Designing a Minibinder for a Universal Stress Protein

An arginine projects from a helix of the target, beside an exposed, largely hydrophobic strand, offering both a positive charge and a long side chain to rest against. The target is a universal stress protein from Actinomadura nitritigenes, or possibly one domain of it.

Target sequence: MQIMPEHRAVVVGVDGSPNSLAALHRAAREATERHARLDVVRVVNTGTMPRPLRTAREWLRLRDLVARAIPQTQHLTTRLKIVDGRPGEALAKAAEHAELLVIGAR

Starting minibinder, 66 residues: MEARLEADADGYLYFRLRVFRDRDRRYPGRLSVALPRRVRRFLRRLLRALRRRGPRNLEIIVIIPA

Predicted complex (target, then binder):
């Protein structure tokens, strides 16, 4: 599905480390300056599907993290994704049509 | 590929990488930048995955722990 061929994207990978907030701040600034959508991707590295309660918990954590990093609307379109798999492969797929990928080193 | 250690306006250190997928000069096989081994290994896996499915031109910013 190619729902955004004309839309520029900045992808940020978040893993819950302290650098995730810094990565989000930088990615939000970059997306704003580029007039691009910000895709926030959390990769859960389980290899198996988490239980539904854990999935809901991960969504709440991701939403809260983004709200803390971007506390007010900056006229910035954001898209949140939780992906199961290996981080490098998941981020490469998420960045398939992106111009910038931001990650935090642990 | 070009990798530089920079500081942003907030005082965070970061590496900025530009990854090109044109013809056969896409990605250097090794990163010569002094990064923690875990970060280098992750970046190597990421670059391998990007070679298969990534965009032609991609910038990567890696935020470095203080």
């Amino acid at each position: 599905m190619q729902i955004m061929p004309e839309h520029r994207a900045v992808v940020v990978g978040v893993d819950g480390s302290p650098n995730s907030l810094a990565a989000l701040h930088r990615a939000a600034r970059e997306a704003t300056e580029r007039h691009a959508r910000l895709d926030v991707v959390r990769v859960v590295n389980t290899g198996t599907m988490p239980r539904p309660l854990r999935t809901a918990r991960e969504w709440l954590r991701l939403r809260d993290l983004v709200a803390r990093a971007i506390p007010q609307t900056q006229h910035l379109t954001t898209r949140l994704k939780i992906v199961d798999g290996r981080p490098g492969e998941a981020l490469a797929k998420a960045a398939e049509h992106a111009e910038l990928l931001v990650i935090g080193a642990r | 590929m070009e990798a530089r250690l920079e500081a942003d306006a907030d005082g965070y250190l970061y590496f900025r990488l530009r990854v090109f997928r044109d013809r056969d000069r896409r990605y250097p096989g090794r990163l010569s930048v002094a990064l923690p081994r875990r970060v280098r290994r992750f970046l190597r896996r990421l670059l391998r995955a990007l070679r298969r499915r990534g965009p032609r031109n991609l910038e990567i910013i890696v935020i470095i722990p203080a």

The binder's third strand pairs with the exposed target strand through backbone hydrogen bonds running from target E99 to A105. Its second strand faces that arginine, target R26, while its helix lies along target P87 to K93. All structures and outcomes here are computed, and no experiment backs them.

Each candidate is made from the template, meaning the best design so far, and is compared with it. Edits always refer to binder residues.

1. Problem: What does R38→I/P65→N do to the starting design? Solution: Computed binding stays about level, and neither edit is kept. In the binder helix, R38 hydrogen-bonds to the backbone of target R106, whereas isoleucine finds no lasting partner. Near the binder's end, asparagine trades proline's contact with target A105 for a glancing one with target N19. Neither original contact appears essential.

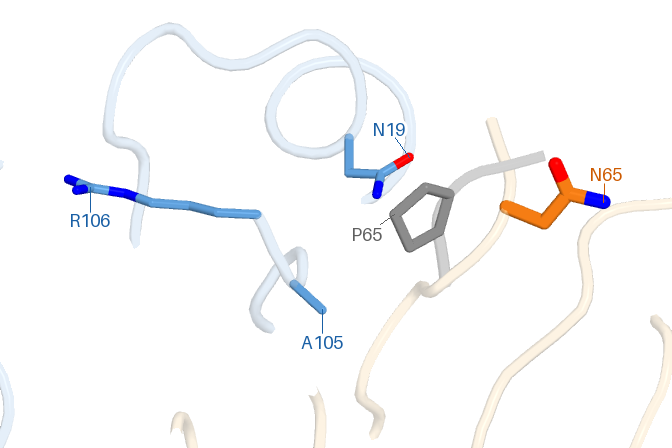
P65→N near target N19, A105 and R106, with the old side chain gray, the new one orange and target residues blue. These views use one predicted model apiece and draw its polar contacts as dashes; the text goes by what most predictions agree on, which may be fewer bonds.

2. Problem: How does Y14→F, in the second strand, fare? Solution: Predicted affinity increases, and this candidate becomes the template. Both rings lie against target R26, and binder L58 gains contact with target A98. The edit removes only a hydroxyl, so a less polar ring may suit the arginine's hydrocarbon stem, although the contacts do not settle the cause.

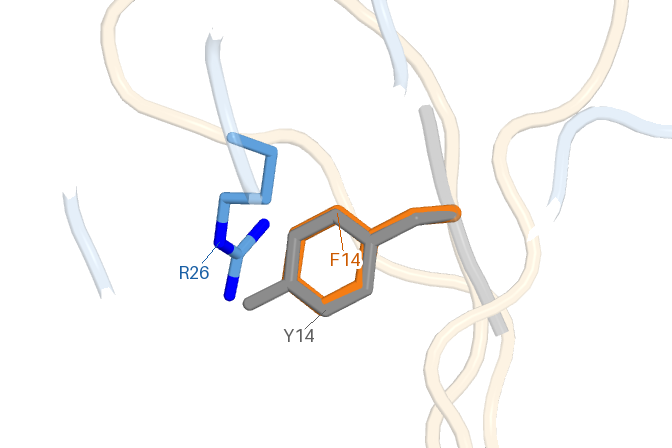
Y14→F beside target R26.

3. Problem: What follows from reversing a loop charge with D10→R? Solution: The ranking hardly moves, so the template stays. Binder D10 pairs with target R29 in the starting design but has no stable partner in this template. Arginine rests on target H25 and hydrogen-bonds to it, an added contact that brings no predicted benefit.

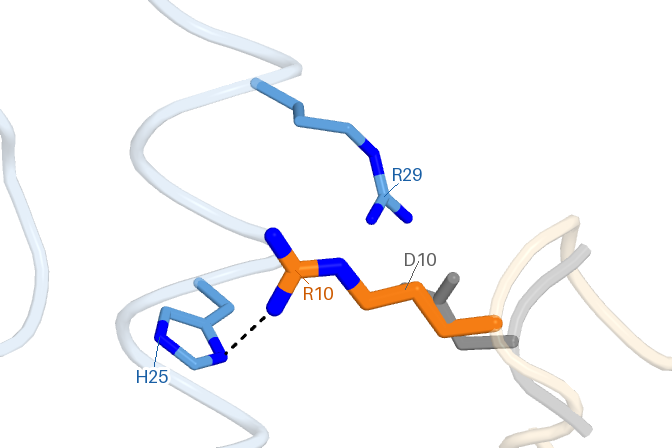
D10→R with target H25 and R29.

4. Problem: How does R38→E/L43→I/E59→W/I61→M compare? Solution: It ranks worse and is dropped. The edited strand positions keep their backbone hydrogen bonds, but W59 loses the salt bridge to target R34, and both W59 and M61 lose contact with target L100. In the helix, E38 releases target R106, and I43 loses a faint contact with target I103. The missing salt bridge is one plausible cause among several.

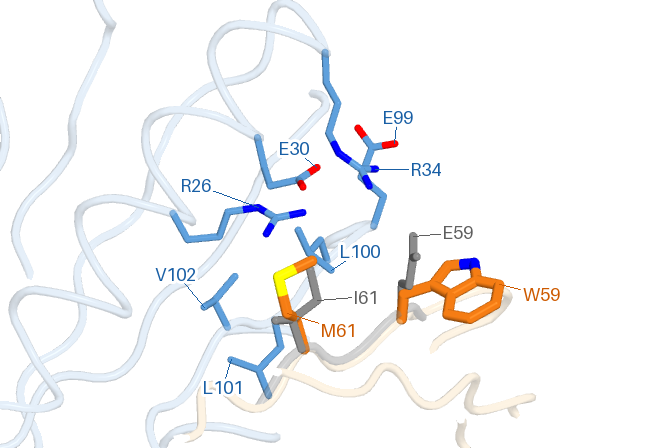
I61→M and E59→W among target R26, E30, R34 and E99 to V102.

5. Problem: Does N57→R, at the start of the third strand, make a difference? Solution: The predicted effect is neutral, and N57 stays. Either side chain only grazes target A98, so this position probably contributes little to the interface.

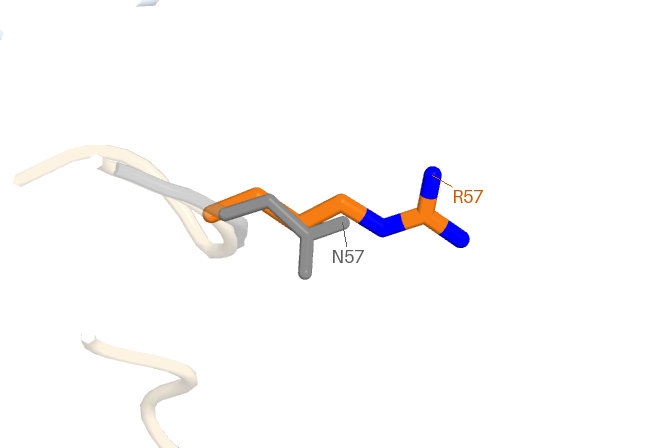
N57→R, with no target residue near enough to draw.

6. Problem: What is the effect of M1→D/Y12→N/I61→V/I63→A? Solution: Computed binding goes up, and all four edits enter the template. The smaller V61 and A63 give up contacts with target E30 and R26, respectively, while preserving the strand pairing. Binder E6 gains a salt bridge to target R26, perhaps because the trimming gives the arginine room. N12 still meets target A22, and position 1 remains off the interface. No single edit can take the credit.

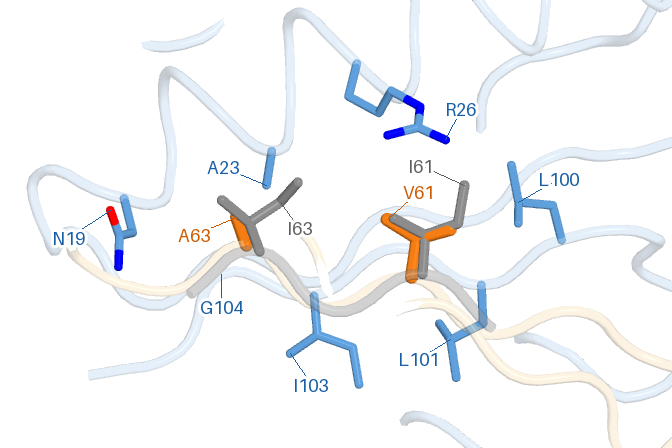
I61→V and I63→A near target A23, R26, L100, L101 and I103.

7. Problem: What happens with L46→M/V61→E? Solution: Predicted affinity decreases sharply, and the template stands. In the helix, methionine exchanges leucine's contact with target A92 for one with I103. Binder E61 forms a salt bridge to target R26 but also approaches the like-charged target E30, and binder A63 loses target A23. Altered helix packing or charge repulsion could be responsible.

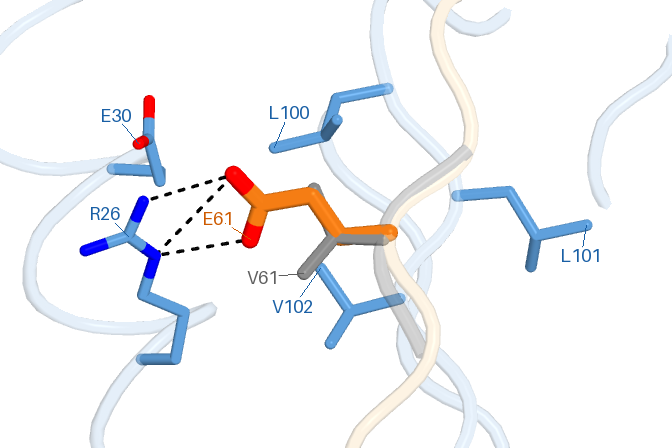
V61→E among target R26, E30 and L100 to V102.

8. Problem: Where does E6→Q/L46→N/A49→S/I64→A rank? Solution: It ranks far worse and is discarded. No reliable bound arrangement emerges, so only the old contacts offer clues. Glutamine removes the charge that pairs with target R26, and asparagine puts a polar group where leucine covers target G88, A92 and L101. Both seem costly, though the edits beside target E89 (position 49) and A105 (position 64) may contribute.

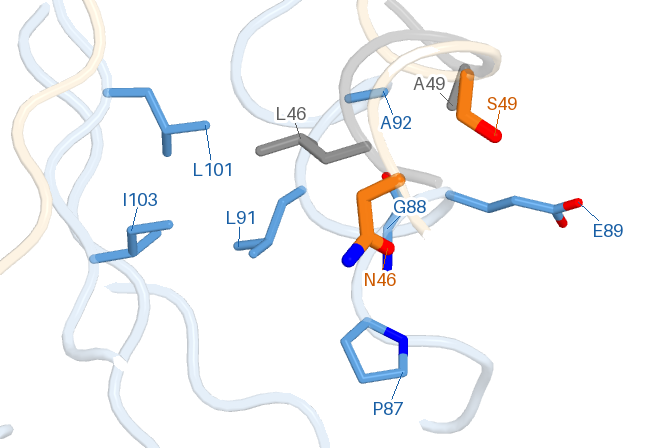
L46→N and A49→S near target G88, E89, A92 and L101.

9. Problem: What comes of R16→K/L58→N/E59→F/A63→S? Solution: The predicted effect is strongly negative, and nothing is kept. The binder cannot be placed with confidence. In the template, L58 nestles against target A98 to L101, E59 pairs with target R34, and A63 meets target A23. Changing the chemistry of all three may undermine the pairing strand, while lysine retains the positive charge at position 16.

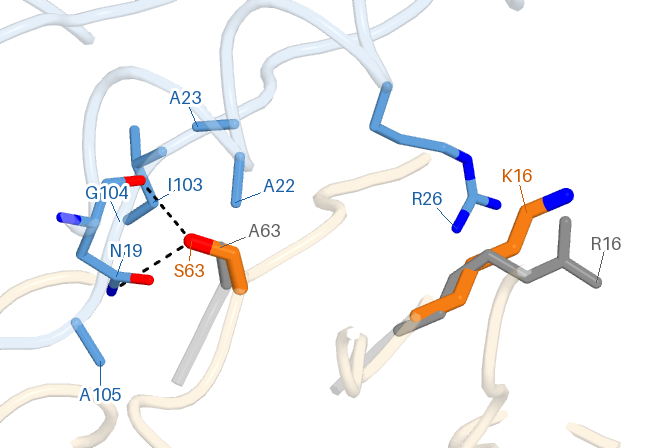
A63→S and R16→K near target A22, A23, R26 and I103 to A105.

10. Problem: How does the helix respond to L50→A/R53→M? Solution: Computed binding goes down, so the template is unchanged. Alanine scarcely reaches target A92, which leucine covers. Methionine touches target A92 and removes a like-charge encounter with target K93, but forfeits the salt bridge to target E96. Binder L58 also loses much of its packing, suggesting that this whole corner loosens.

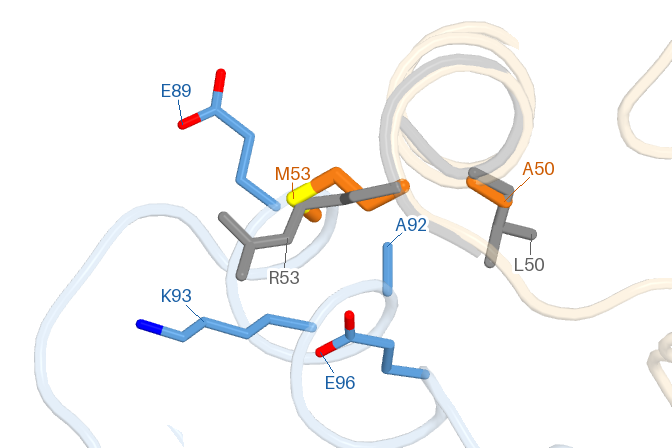
R53→M and L50→A with target E89, A92, K93 and E96.

11. Problem: What do two methionines, E6→M/F42→M, do? Solution: Predicted affinity decreases, and both are rejected. M6 cannot form the salt bridge to target R26. In the helix, M42 retains target P87 and I103 but loses G88, where a flat ring may fit better over the glycine's exposed backbone. Either loss could account for the result.

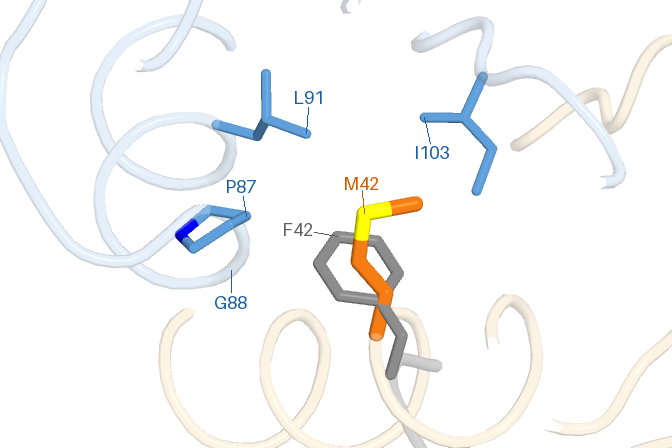
F42→M against target P87, G88, L91 and I103.

12. Problem: How does R38→L/E59→R fare? Solution: The predicted effect is negative, and the template stays. Binder R59 keeps its backbone hydrogen bonds but faces target R34 with a like charge in place of a salt bridge. L38 loses the hydrogen bond to target R106, and V61 loses target L100. Since candidate 1 tolerates losing that hydrogen bond, the charge reversal is the likelier cause.

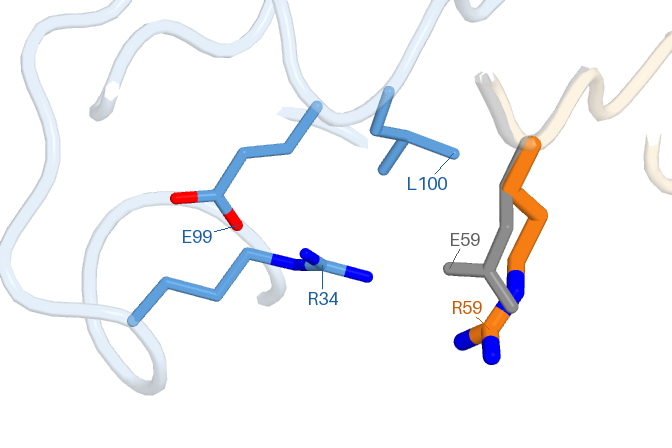
E59→R beside target R34, E99 and L100.

13. Problem: What results from the aromatic edits N12→Y/F42→W? Solution: This candidate ranks worse and is set aside. Position 12 returns to its starting tyrosine and still meets target A22. Tryptophan keeps target I103 but loses P87 and G88, which suggests that the larger ring fits this shallow spot poorly, though its effect is not isolated.

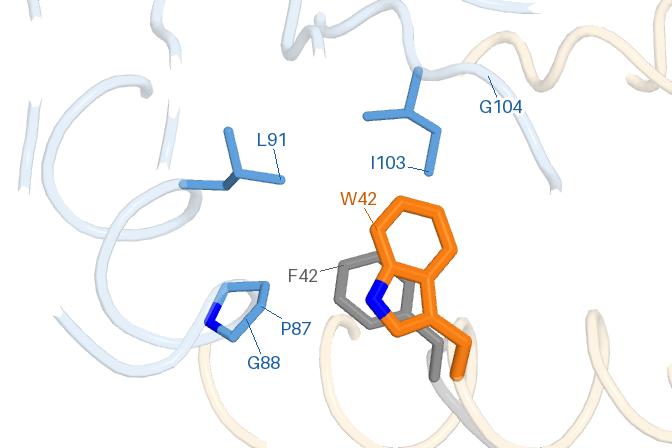
F42→W near target P87, G88, L91, I103 and G104.

14. Problem: Does L17→F/P55→V change the ranking? Solution: The predicted effect is positive, and both edits join the template. Position 17, in the second strand, has no lasting target contact either way, and loop position 55 still rests on target E96. The gains lie elsewhere: binder L46 reaches target L91, while binder R53 meets target A92 and forms a salt bridge with target E89. The edits may help indirectly by adjusting how the helix sits.

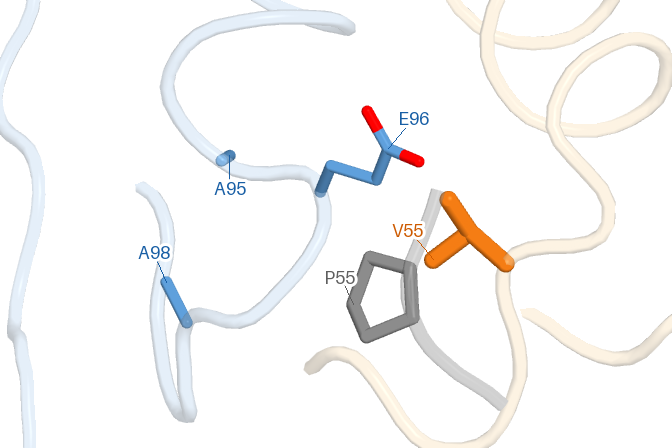
P55→V beside target A95, E96 and A98.

15. Problem: What does lengthening a helix side chain with V39→L do? Solution: Predicted affinity is essentially unchanged, and V39 remains. Valine touches target A105, whereas leucine makes no consistent contact. That piece of packing therefore seems dispensable.

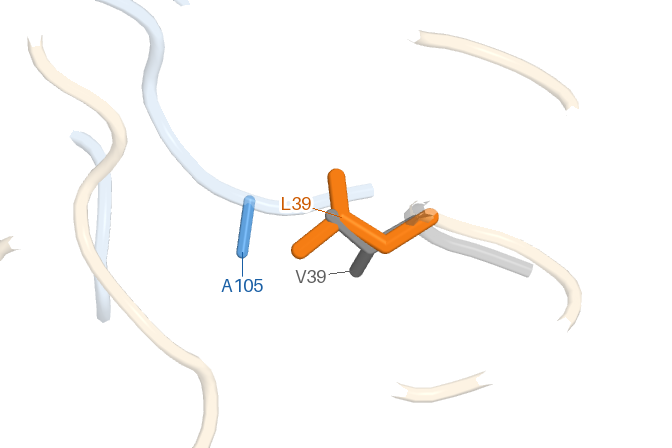
V39→L near target A105.

16. Problem: How does F42→L/L50→I/I60→W/V62→Y compare? Solution: Computed binding goes down steeply, and the edits are dropped. L42 keeps target P87 but loses G88 and I103, while I50 still covers target A92. W60 only skims the target strand, and Y62 lies on target I103 and hydrogen-bonds to the backbone of A105. Binder A63 loses its own backbone pairing with target A105 and bonds to target N19 instead. Reduced helix packing and a distorted strand end are both plausible causes.

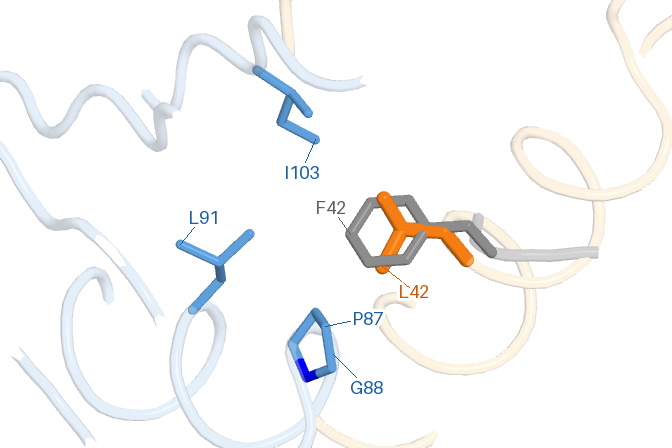
F42→L with target P87, G88, L91 and I103.

17. Problem: What happens with F15→L/A34→M/V39→A/V61→E? Solution: It ranks about level with the template, which stays. Binder positions 15 and 34 remain off the interface, and A39 still touches target A105. E61 again sits between target R26 and E30, but now binder R16 pairs with that E30, possibly easing the repulsion. Binder R53 loses its bridge to target E89. Glutamate is thus tolerable in this setting, which casts suspicion on L46→M in candidate 7 without proving the case.

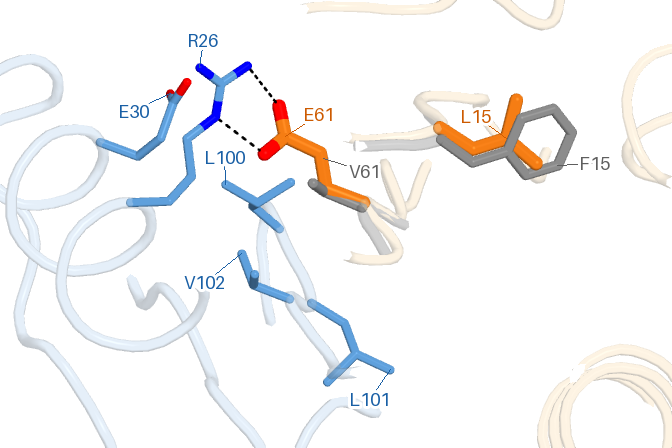
V61→E and F15→L, with target R26, E30 and L100 to V102.

18. Problem: What is the effect of D10→R/R37→P? Solution: Computed binding holds steady, and neither edit is carried forward. Binder R10 engages target H25 as in candidate 3, again with no evident gain. Position 37, early in the helix, has no regular target partner as either arginine or proline.

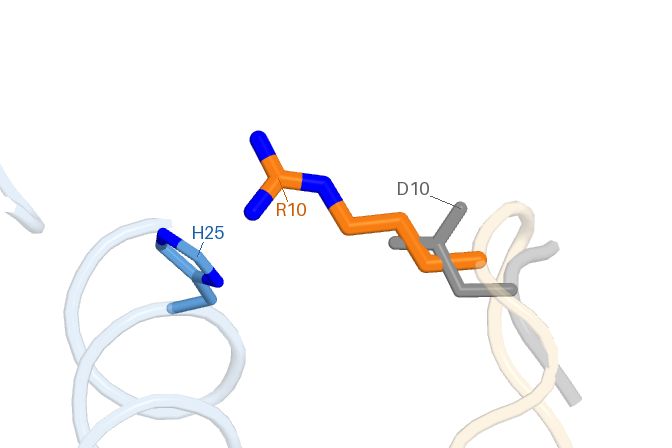
D10→R beside target H25.

19. Problem: Where does A49→F/L50→K/E59→M/A63→W rank? Solution: It ranks far worse and is not adopted. With no trustworthy model of the complex, any explanation is tentative. Large rings replace alanines that face target E89 and A23, lysine brings a charge to the contact with target A92, and methionine removes the partner of target R34. Crowding and mismatched charge may both contribute.

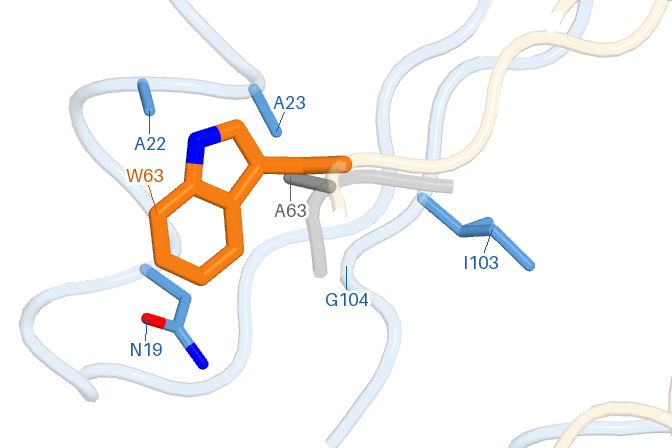
A63→W near target N19, A22, A23, I103 and G104.

The best design overall is candidate 14, which carries M1→D/Y12→N/Y14→F/L17→F/P55→V/I61→V/I63→A. It ranks far better than the starting design, and its interface is predicted with confidence.

Final sequence: DEARLEADADGNLFFRFRVFRDRDRRYPGRLSVALPRRVRRFLRRLLRALRRRGVRNLEIVVAIPA

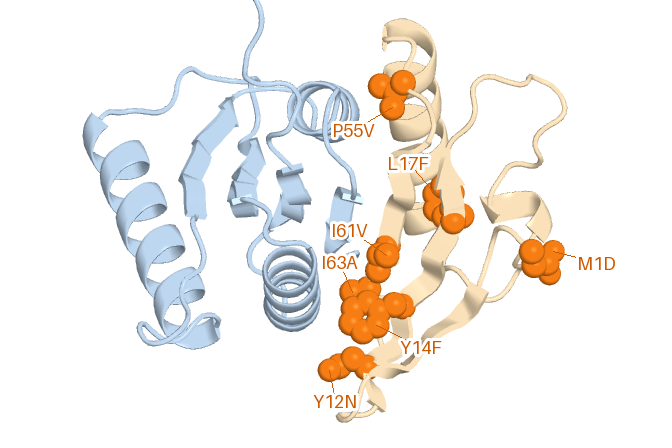
The whole final complex, with the target pale blue, the binder pale orange and side chains that differ from the start as orange spheres.

For this target, the predictions favor a binder strand that pairs with target E99 to A105 through the backbones of positions 59, 61 and 63. They favor leucine at 58 for packing, glutamate at 59 opposite target R34, and compact side chains at 61 and 63, although valine and alanine arrive there in a group of edits. Around target R26, the preferred binder residues are an acidic E6 and a nonpolar aromatic F14, the only improvement traced to a single edit.

Along the binder helix, the predictions favor phenylalanine at 42 over target P87, G88 and I103, and leucines at 46 and 50 around target A92. In the final model, binder R52 and R53 border this hydrophobic patch with salt bridges to target E89, and R53 also reaches target E96. Binder F17 and V55, introduced together, may support that arrangement. Positions 10, 38, 39, 57 and 65 each tolerate at least one substitution.

The things to avoid are inferred from combined edits: removing or reversing the negative charge at 59, replacing F42 even with another hydrophobic residue, putting polar side chains at 46, 50 or 58, and crowding the pairing strand with large aromatic rings.